Scientist: How does a nanobody grip a helical surface where exposed phenylalanine, methionine and tyrosine lie among polar and acidic side chains? That is the problem posed by subunit IIA of a bacterial lactose-specific PTS transporter.

The target sequence is MEKYEQIAFQIISNVGMAKSTFMEAISKSKEGNYTDADNLLKEGNQYLIDGHKVHKDLIQEEAKGESIPMNLLLVHAEDQLMSSEIIKEMAKELIYIHKHYKNN

The starting nanobody is QVQLVESGGGLVQAGGSLRLSCAASGFTYKIPQTWWYRQAPGKEREWVAAINNLEGLIWYADSVKGRFTISRDNAKNTVYLQMNSLKPEDTAVYYCNVQAGSSSGKLEEYWGQGTQVTVSA

Structure prediction before any mutation:
């Protein structure tokens, strides 16, 4: 049990940083700081890539026939991976909107 | 110049309480997660409690549930471990571990030096 809880927290930390960083990118674009916004998008995407790497290790363990105990913490880690992909795409669109519809 | 400093350890009688602090300074990026670990003499380091600062998620090892409470003071960038109803088997060096963000988009791990907790019978 503690092994999978540690894995879940590792996913949640990386994905949480990705979401927070994408939101900060949007905030920077509202201020007109598009250079920082773009850099924050890249930073956030790296957190998300790392979250997926941890998740891939868990999937591979299950594919070997390991019985992975399902608990709410693991379910939360799974849903956060998907929600962060969506937030990434929304952040890209919102930054585009701020760049396009603001005085540059 | 990042620093992670534990404090609050000491000698206490069984049934007593201690409050450990993990103070983070010099970090310019968010610290989404803080863990408390402990290591008794001759044993492997074990996970005690965790807090995710972004979501407020908290987890405890079964051996400490109901007795220990983890919390965070965001203004001081400090995480606490309140240890109540202490038992001799809680005797260990307690370490805090943080994962902090970086400009590369990677979480980086930092360990404190540890604080000794000794619980006498």

Colleague: It has to cover greasy patches while giving the polar groups partners. However plausible they look, all the structures and binding effects here are computed, not measured. Numbering runs sequentially along each chain, with no antibody scheme. Every replacement is in the binder, and each mutant is compared with the incumbent, the best design so far.

Scientist: What happens with lysine 30 to histidine in CDR1 and glycine 101 to phenylalanine in CDR3?

Colleague: Predicted affinity is far lower. Lys30 lies against target Met17 and hydrogen-bonds to target Ser20, while Gly101 only grazes the surface. The rings may fit poorly, but the mutant has no reliable pose to show why.

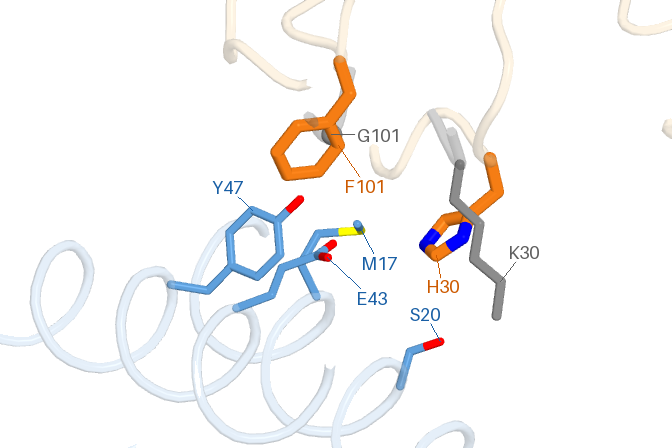
Lysine 30 to histidine and glycine 101 to phenylalanine are overlaid on the earlier pose near target Met17 and Tyr47, with old side chains gray, new ones orange and target residues blue. These views use one predicted model apiece and draw its polar contacts as dashes; the text counts only contacts that most of the models share.

Scientist: And glutamine 33 to glutamate, serine 102 to aspartate and serine 104 to proline?

Colleague: They are predicted to destabilize the complex greatly. Gln33 contacts target Phe9 and Ser13, and Ser102 makes a backbone hydrogen bond to target Tyr47. Extra acids may be unwelcome, or proline may distort CDR3, but the mutant's placement is too uncertain to tell.

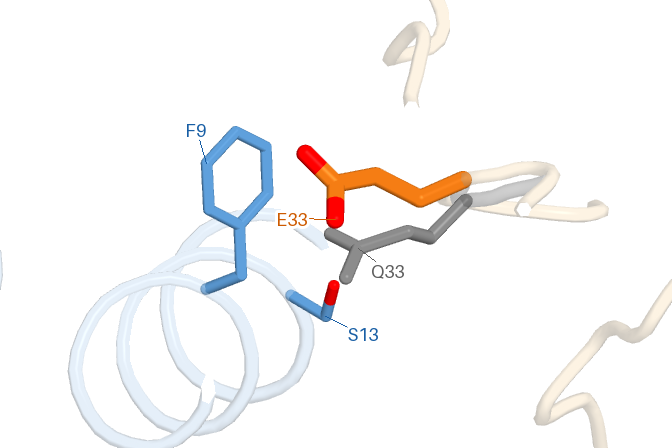
Glutamine 33 to glutamate is overlaid on the earlier pose beside target Phe9 and Ser13.

Scientist: What about serine 103 to lysine and lysine 106 to arginine, both in CDR3?

Colleague: Predicted binding is improved, and this becomes the incumbent. Arg106 keeps the salt bridge to target Asp50 and adds packing against target Gln46, perhaps through its broad guanidinium group. Lys103, like the serine, only skims target Glu43, though its charge could help. Binder Leu57 also gains contact with target Phe9.

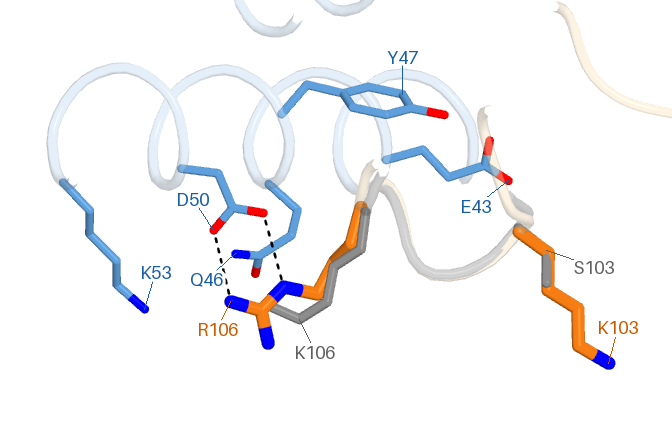
Serine 103 to lysine and lysine 106 to arginine appear with target Glu43, Gln46 and Asp50.

Scientist: How do tyrosine 29 to tryptophan, alanine 50 to valine and isoleucine 58 to tryptophan fare?

Colleague: Predicted affinity is higher, so all three carry forward. Trp29 rests on target Glu43, which tyrosine hardly reached. Val50 offers target Phe9 more hydrocarbon than alanine did, while position 58 stays peripheral. Binder Gln33 switches its hydrogen bond from target Ser13 to the Phe9 backbone. Fuller packing plausibly helps, though no replacement is isolated.

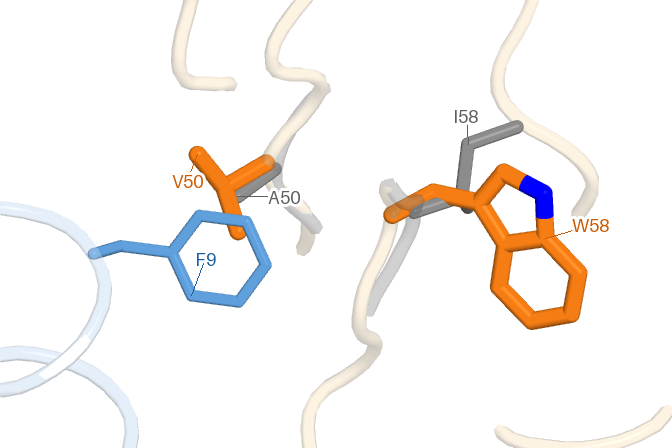
Alanine 50 to valine and isoleucine 58 to tryptophan are shown by target Phe9.

Scientist: Suppose we take leucine 57 to glycine and lysine 103 to glutamine?

Colleague: Predicted binding is sharply reduced. Gly57 has no side chain to cover target Phe9, and binder Gln33 and Asn52 also leave that ring. Position 103 remains marginal, so the thinner packing looks the likelier cause.

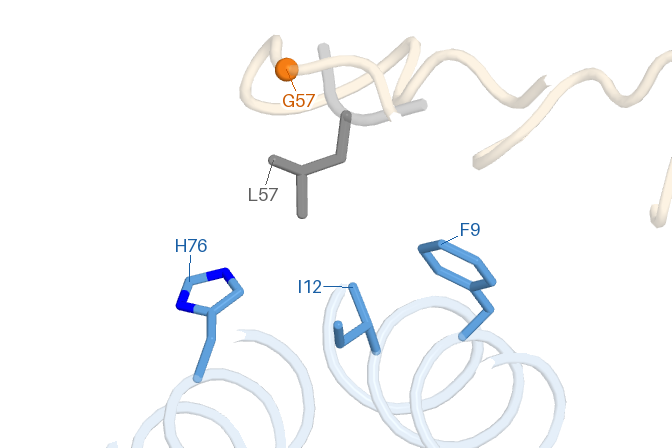
Leucine 57 to glycine is shown with target Phe9, Ile12 and His76.

Scientist: What of asparagine 52 to aspartate in CDR2, with serine 104 to tyrosine?

Colleague: Predicted binding is essentially unchanged, and the incumbent stays. The similarly shaped Asp52 still meets target Phe9, and Tyr104 merely brushes target Gln46, as serine did. Binder Pro32 gains contact with target Ser13, while binder Gln99 loses its hydrogen bond to target Gln10.

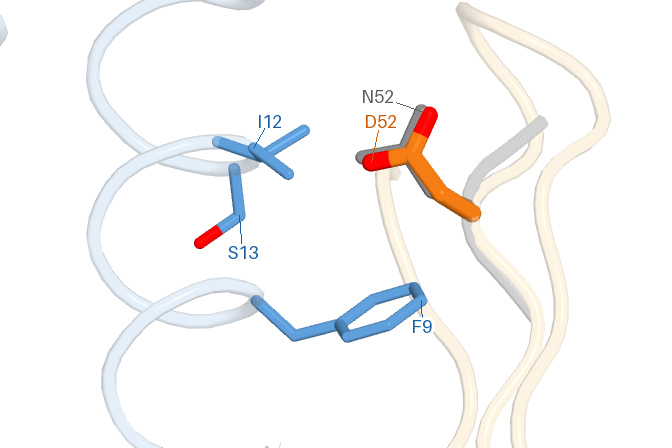
Asparagine 52 to aspartate appears beside target Phe9, Ile12 and Ser13.

Scientist: And lysine 30 to phenylalanine, tryptophan 35 to histidine and leucine 54 to alanine?

Colleague: Predicted affinity is much lower. Phe30 still covers target Met17 but cannot hydrogen-bond to target Ser20. His35 gives up the tryptophan's contacts with target Gln6, Phe9 and Gln10, and Ala54 falls short of target Gly16 and Met17. Any of these losses could matter.

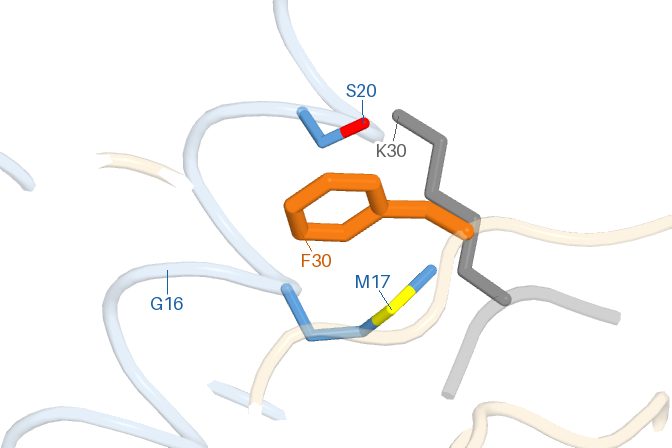
Lysine 30 to phenylalanine is drawn with target Gly16, Met17 and Ser20.

Scientist: What do leucine 54 to serine and glycine 105 to serine do?

Colleague: The pair is predicted to destabilize the complex severely. Ser54 keeps target Gly16 but loses Met17, and position 105 loses its backbone-to-backbone hydrogen bond with target Tyr47. The pose shifts, and new salt bridges from binder Lys30 to target Glu24 and Glu43 apparently do not compensate.

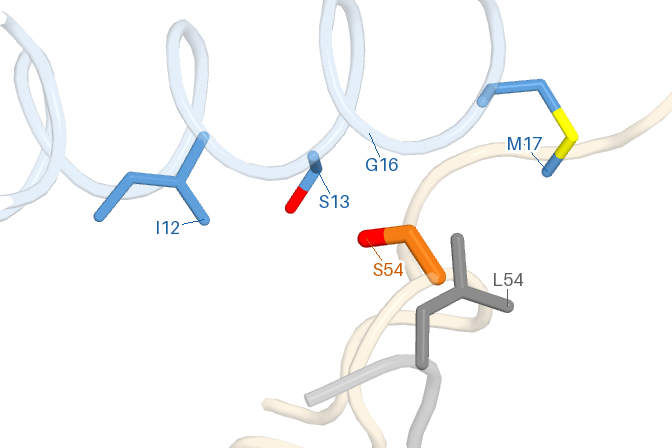
Leucine 54 to serine is shown near target Gly16 and Met17.

Scientist: How about leucine 54 to tryptophan, tryptophan 59 to histidine and glycine 105 to valine?

Colleague: Predicted binding is greatly reduced. The binder shifts, with Trp54 keeping target Gly16 but trading Met17 for Lys19 and Gln80. The smaller His59 loses target Leu73, and Val105 bonds through the backbone to target Lys53 instead of Tyr47. Glycine may allow a close approach that a side chain hinders.

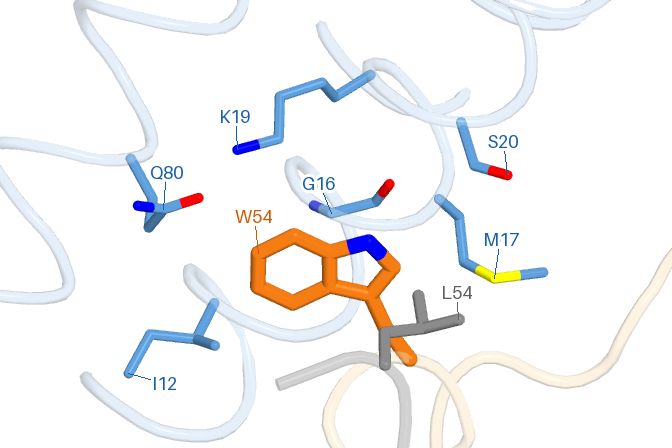
Leucine 54 to tryptophan appears among target Gly16, Met17, Lys19 and Gln80.

Scientist: And leucine 54 to asparagine, glutamine 99 to leucine and serine 102 to isoleucine?

Colleague: Predicted affinity is far lower, and no trustworthy pose emerges. Asparagine puts a polar group where leucine covered target Met17, and Leu99 cannot supply glutamine's hydrogen bond to target Gln10. Those are possible costs, as is bulk at position 102 beside target Tyr47.

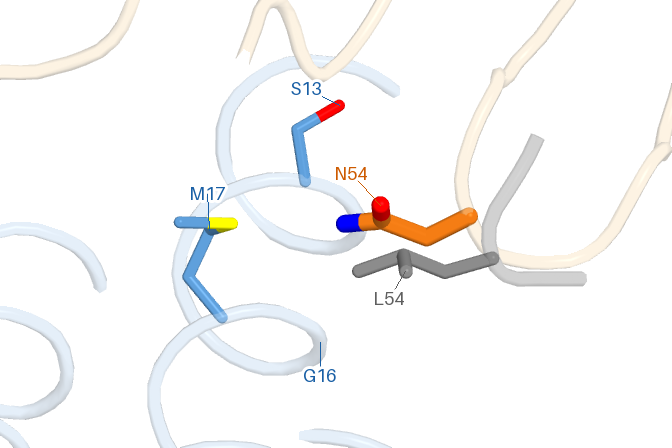
Leucine 54 to asparagine is drawn with target Ser13, Gly16 and Met17.

Scientist: What follows from valine 50 to tyrosine, glutamate 55 to methionine and leucine 107 to glutamine?

Colleague: Predicted binding is strongly reduced. With no dependable pose, I can only infer causes. Tyr50 may crowd target Phe9, methionine is a poor substitute for Glu55's hydrogen bond to target His76, and Gln107 is polar where leucine nestles against target Ser13, Asn14 and Tyr47.

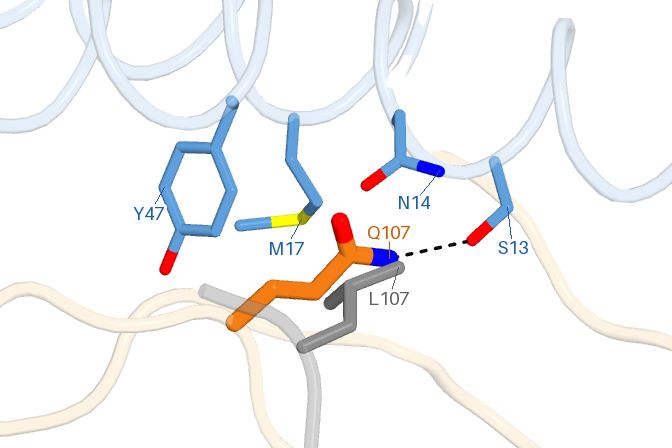
Leucine 107 to glutamine is shown with target Ser13, Asn14 and Tyr47.

Scientist: Consider glutamate 55 to aspartate, glycine 101 to alanine and glycine 105 to serine.

Colleague: Predicted affinity is lower. The shorter Asp55 loses target His76 and Gln80 in this mutant, while Ala101 remains marginal. Ser105 meets target Glu43, and the backbone hydrogen bonds from binder positions 102 and 105 to target Tyr47 both vanish, suggesting a displaced CDR3.

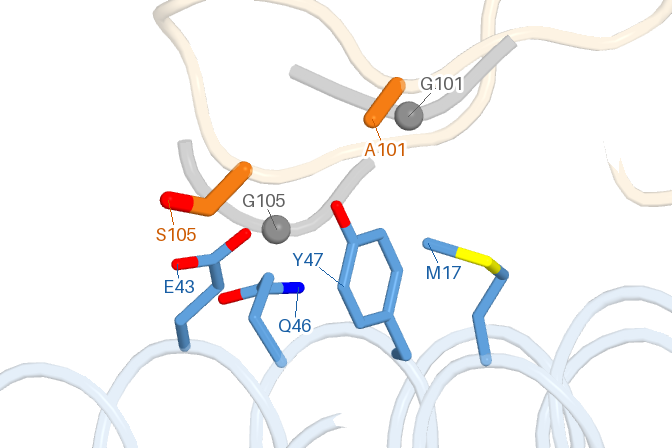
Glycine 101 to alanine and glycine 105 to serine appear near target Met17, Glu43 and Tyr47.

Scientist: What about proline 32 to lysine with glutamate 55 to glutamine?

Colleague: That combination is predicted to destabilize the complex substantially. Pro32 sits against target Met17 and may stiffen CDR1, whereas lysine is flexible and charged. Gln55 removes the charge beside target His76. The modelled pose is too doubtful to test either explanation.

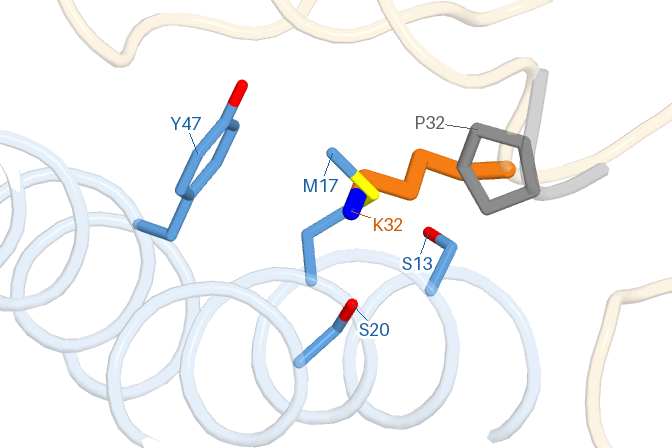
Proline 32 to lysine is overlaid on the earlier pose near target Ser13 and Met17.

Scientist: And proline 32 to isoleucine with leucine 57 to proline?

Colleague: Predicted binding is reduced. Both keep their old partners, with Ile32 adding target Ser13 and Pro57 adding target His76. However, binder Leu54 loses target Met17 and binder Glu55 loses its hydrogen bond to His76, so proline may be reshaping CDR2.

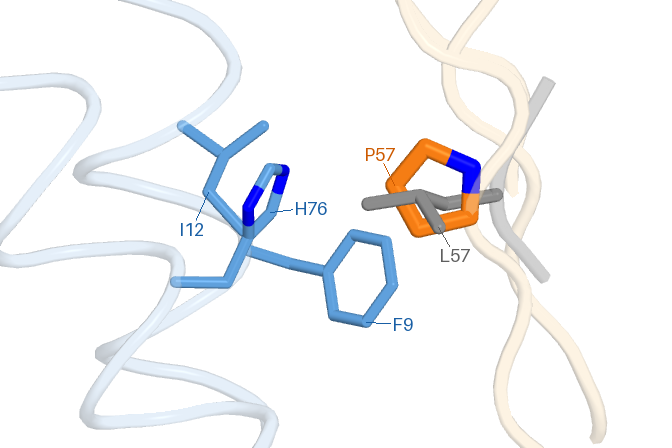
Leucine 57 to proline is drawn with target Phe9, Ile12 and His76.

Scientist: How do tryptophan 35 to asparagine, asparagine 52 to aspartate and glutamate 108 to lysine compare?

Colleague: They are predicted to stabilize the complex, making this the incumbent. Asn35 abandons target Gln6, Phe9 and Gln10, Asp52 stays on Phe9, and position 108 makes no lasting contact either way. Elsewhere, binder Trp29 and Gln33 gain hydrogen bonds to target Glu43 and Ser13, respectively, and binder Arg106 escapes the like charge of target Lys53. Those adjustments, or Lys108's charge near an acidic target, may help, but the replaced residues' own contacts do not explain the gain.

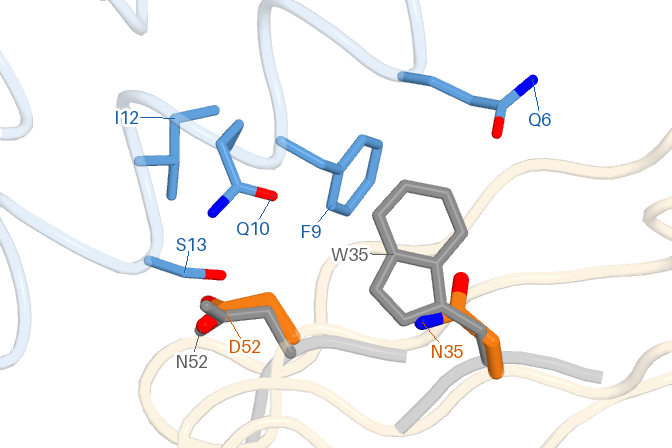
Tryptophan 35 to asparagine and asparagine 52 to aspartate appear with target Gln6, Phe9 and Gln10.

Scientist: What happens with lysine 30 to aspartate, leucine 54 to glutamine and tryptophan 58 to glutamine?

Colleague: Predicted affinity is lower. The short Asp30 keeps target Met17 but loses the hydrogen bond to Ser20. Gln54 only grazes target Ile12 and Gly16, and position 58 remains peripheral. A looser hold around Met17 is a plausible cause.

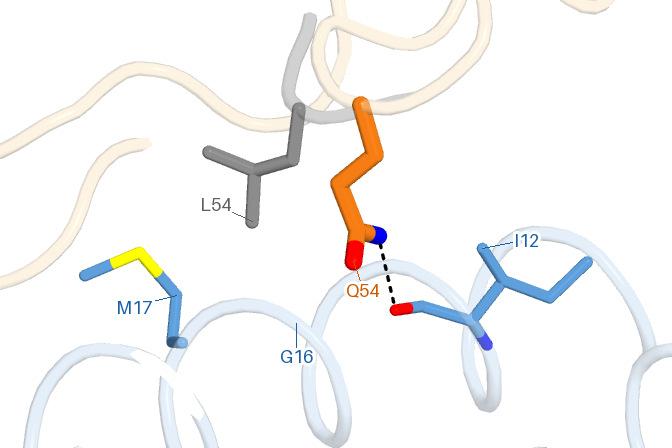
Leucine 54 to glutamine is shown near target Ile12, Gly16 and Met17.

Scientist: And leucine 54 to methionine with leucine 57 to glutamine?

Colleague: Here predicted binding is reduced. Met54 is hydrophobic, yet holds only target Gly16 and loses Met17, hinting that shape matters too. Gln57 still meets target Phe9, though an amide probably suits that ring less well. Binder Trp29 also loses its packing against target Glu43.

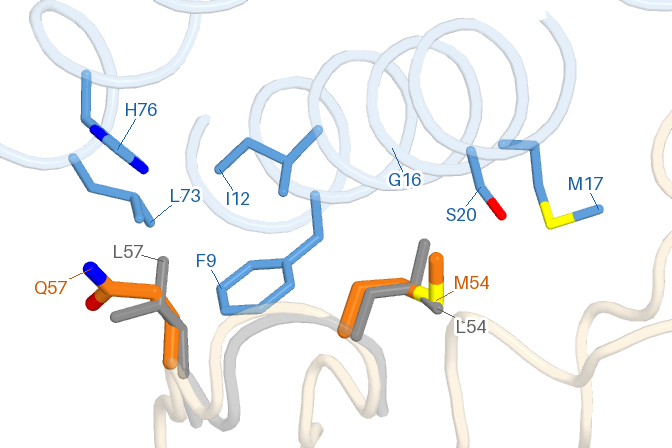
Leucine 54 to methionine and leucine 57 to glutamine appear with target Phe9, Gly16 and Met17.

Scientist: What of leucine 54 to tryptophan, glutamate 55 to aspartate and glutamine 99 to asparagine?

Colleague: Predicted affinity is much lower. Trp54 covers target Gly16, Met17 and Ser20, and Asp55 keeps the hydrogen bond to target His76, so neither shows an obvious fault. The shorter Asn99 no longer reaches target Gln10, and framework Trp47 leaves target Glu2 and Gln6. These losses may contribute, though the Gln10 bond disappeared once before with little effect.

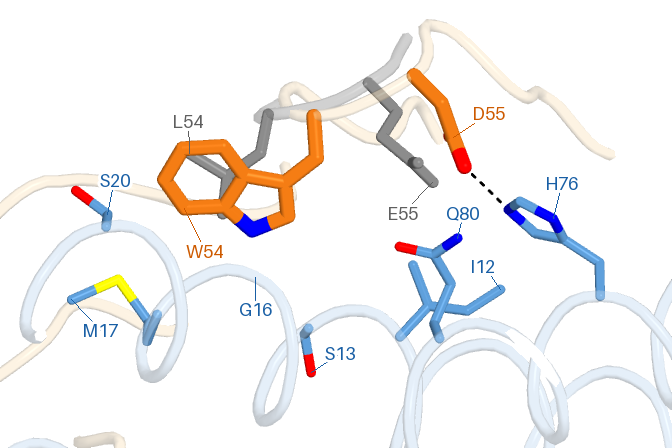
Leucine 54 to tryptophan and glutamate 55 to aspartate are drawn with target Gly16, Met17, Ser20 and His76.

Scientist: Which design comes out best overall?

Colleague: The one carrying Trp29, Asn35, Val50, Asp52, Trp58, Lys103, Arg106 and Lys108. Its predicted affinity is far higher than the starting design's, and its interface is confidently modelled.

Its sequence is QVQLVESGGGLVQAGGSLRLSCAASGFTWKIPQTNWYRQAPGKEREWVAVIDNLEGLWWYADSVKGRFTISRDNAKNTVYLQMNSLKPEDTAVYYCNVQAGSKSGRLKEYWGQGTQVTVSA

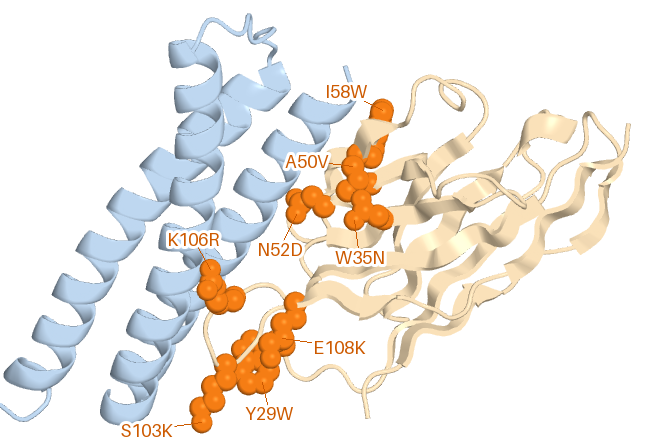
The whole final complex shows the target in pale blue, the binder in pale orange and the side chains that differ from the start as orange spheres.

Scientist: So what does this target want from a binder?

Colleague: The predictions favor hydrophobic cover for target Phe9 from binder Val50, Leu57 and Trp59, and for target Met17 from binder Pro32 and Leu54. At target Tyr47, they favor Leu107 for packing, with small Ser102 and Gly105 making backbone hydrogen bonds.

Around those patches, they favor polar side chains with enough reach: binder Lys30 to target Ser20, Gln33 to Ser13, Glu55 to His76, Gln99 to Gln10 and Arg106 to Asp50, with the binder's large Trp29 against target Glu43. Binder positions 35, 52 and 104 look more tolerant.

They argue against stripping the side chain from position 57, adding one at 105, or replacing Leu54 or Glu55, even with similar residues. Since every mutant combines replacements, each of these preferences remains an inference.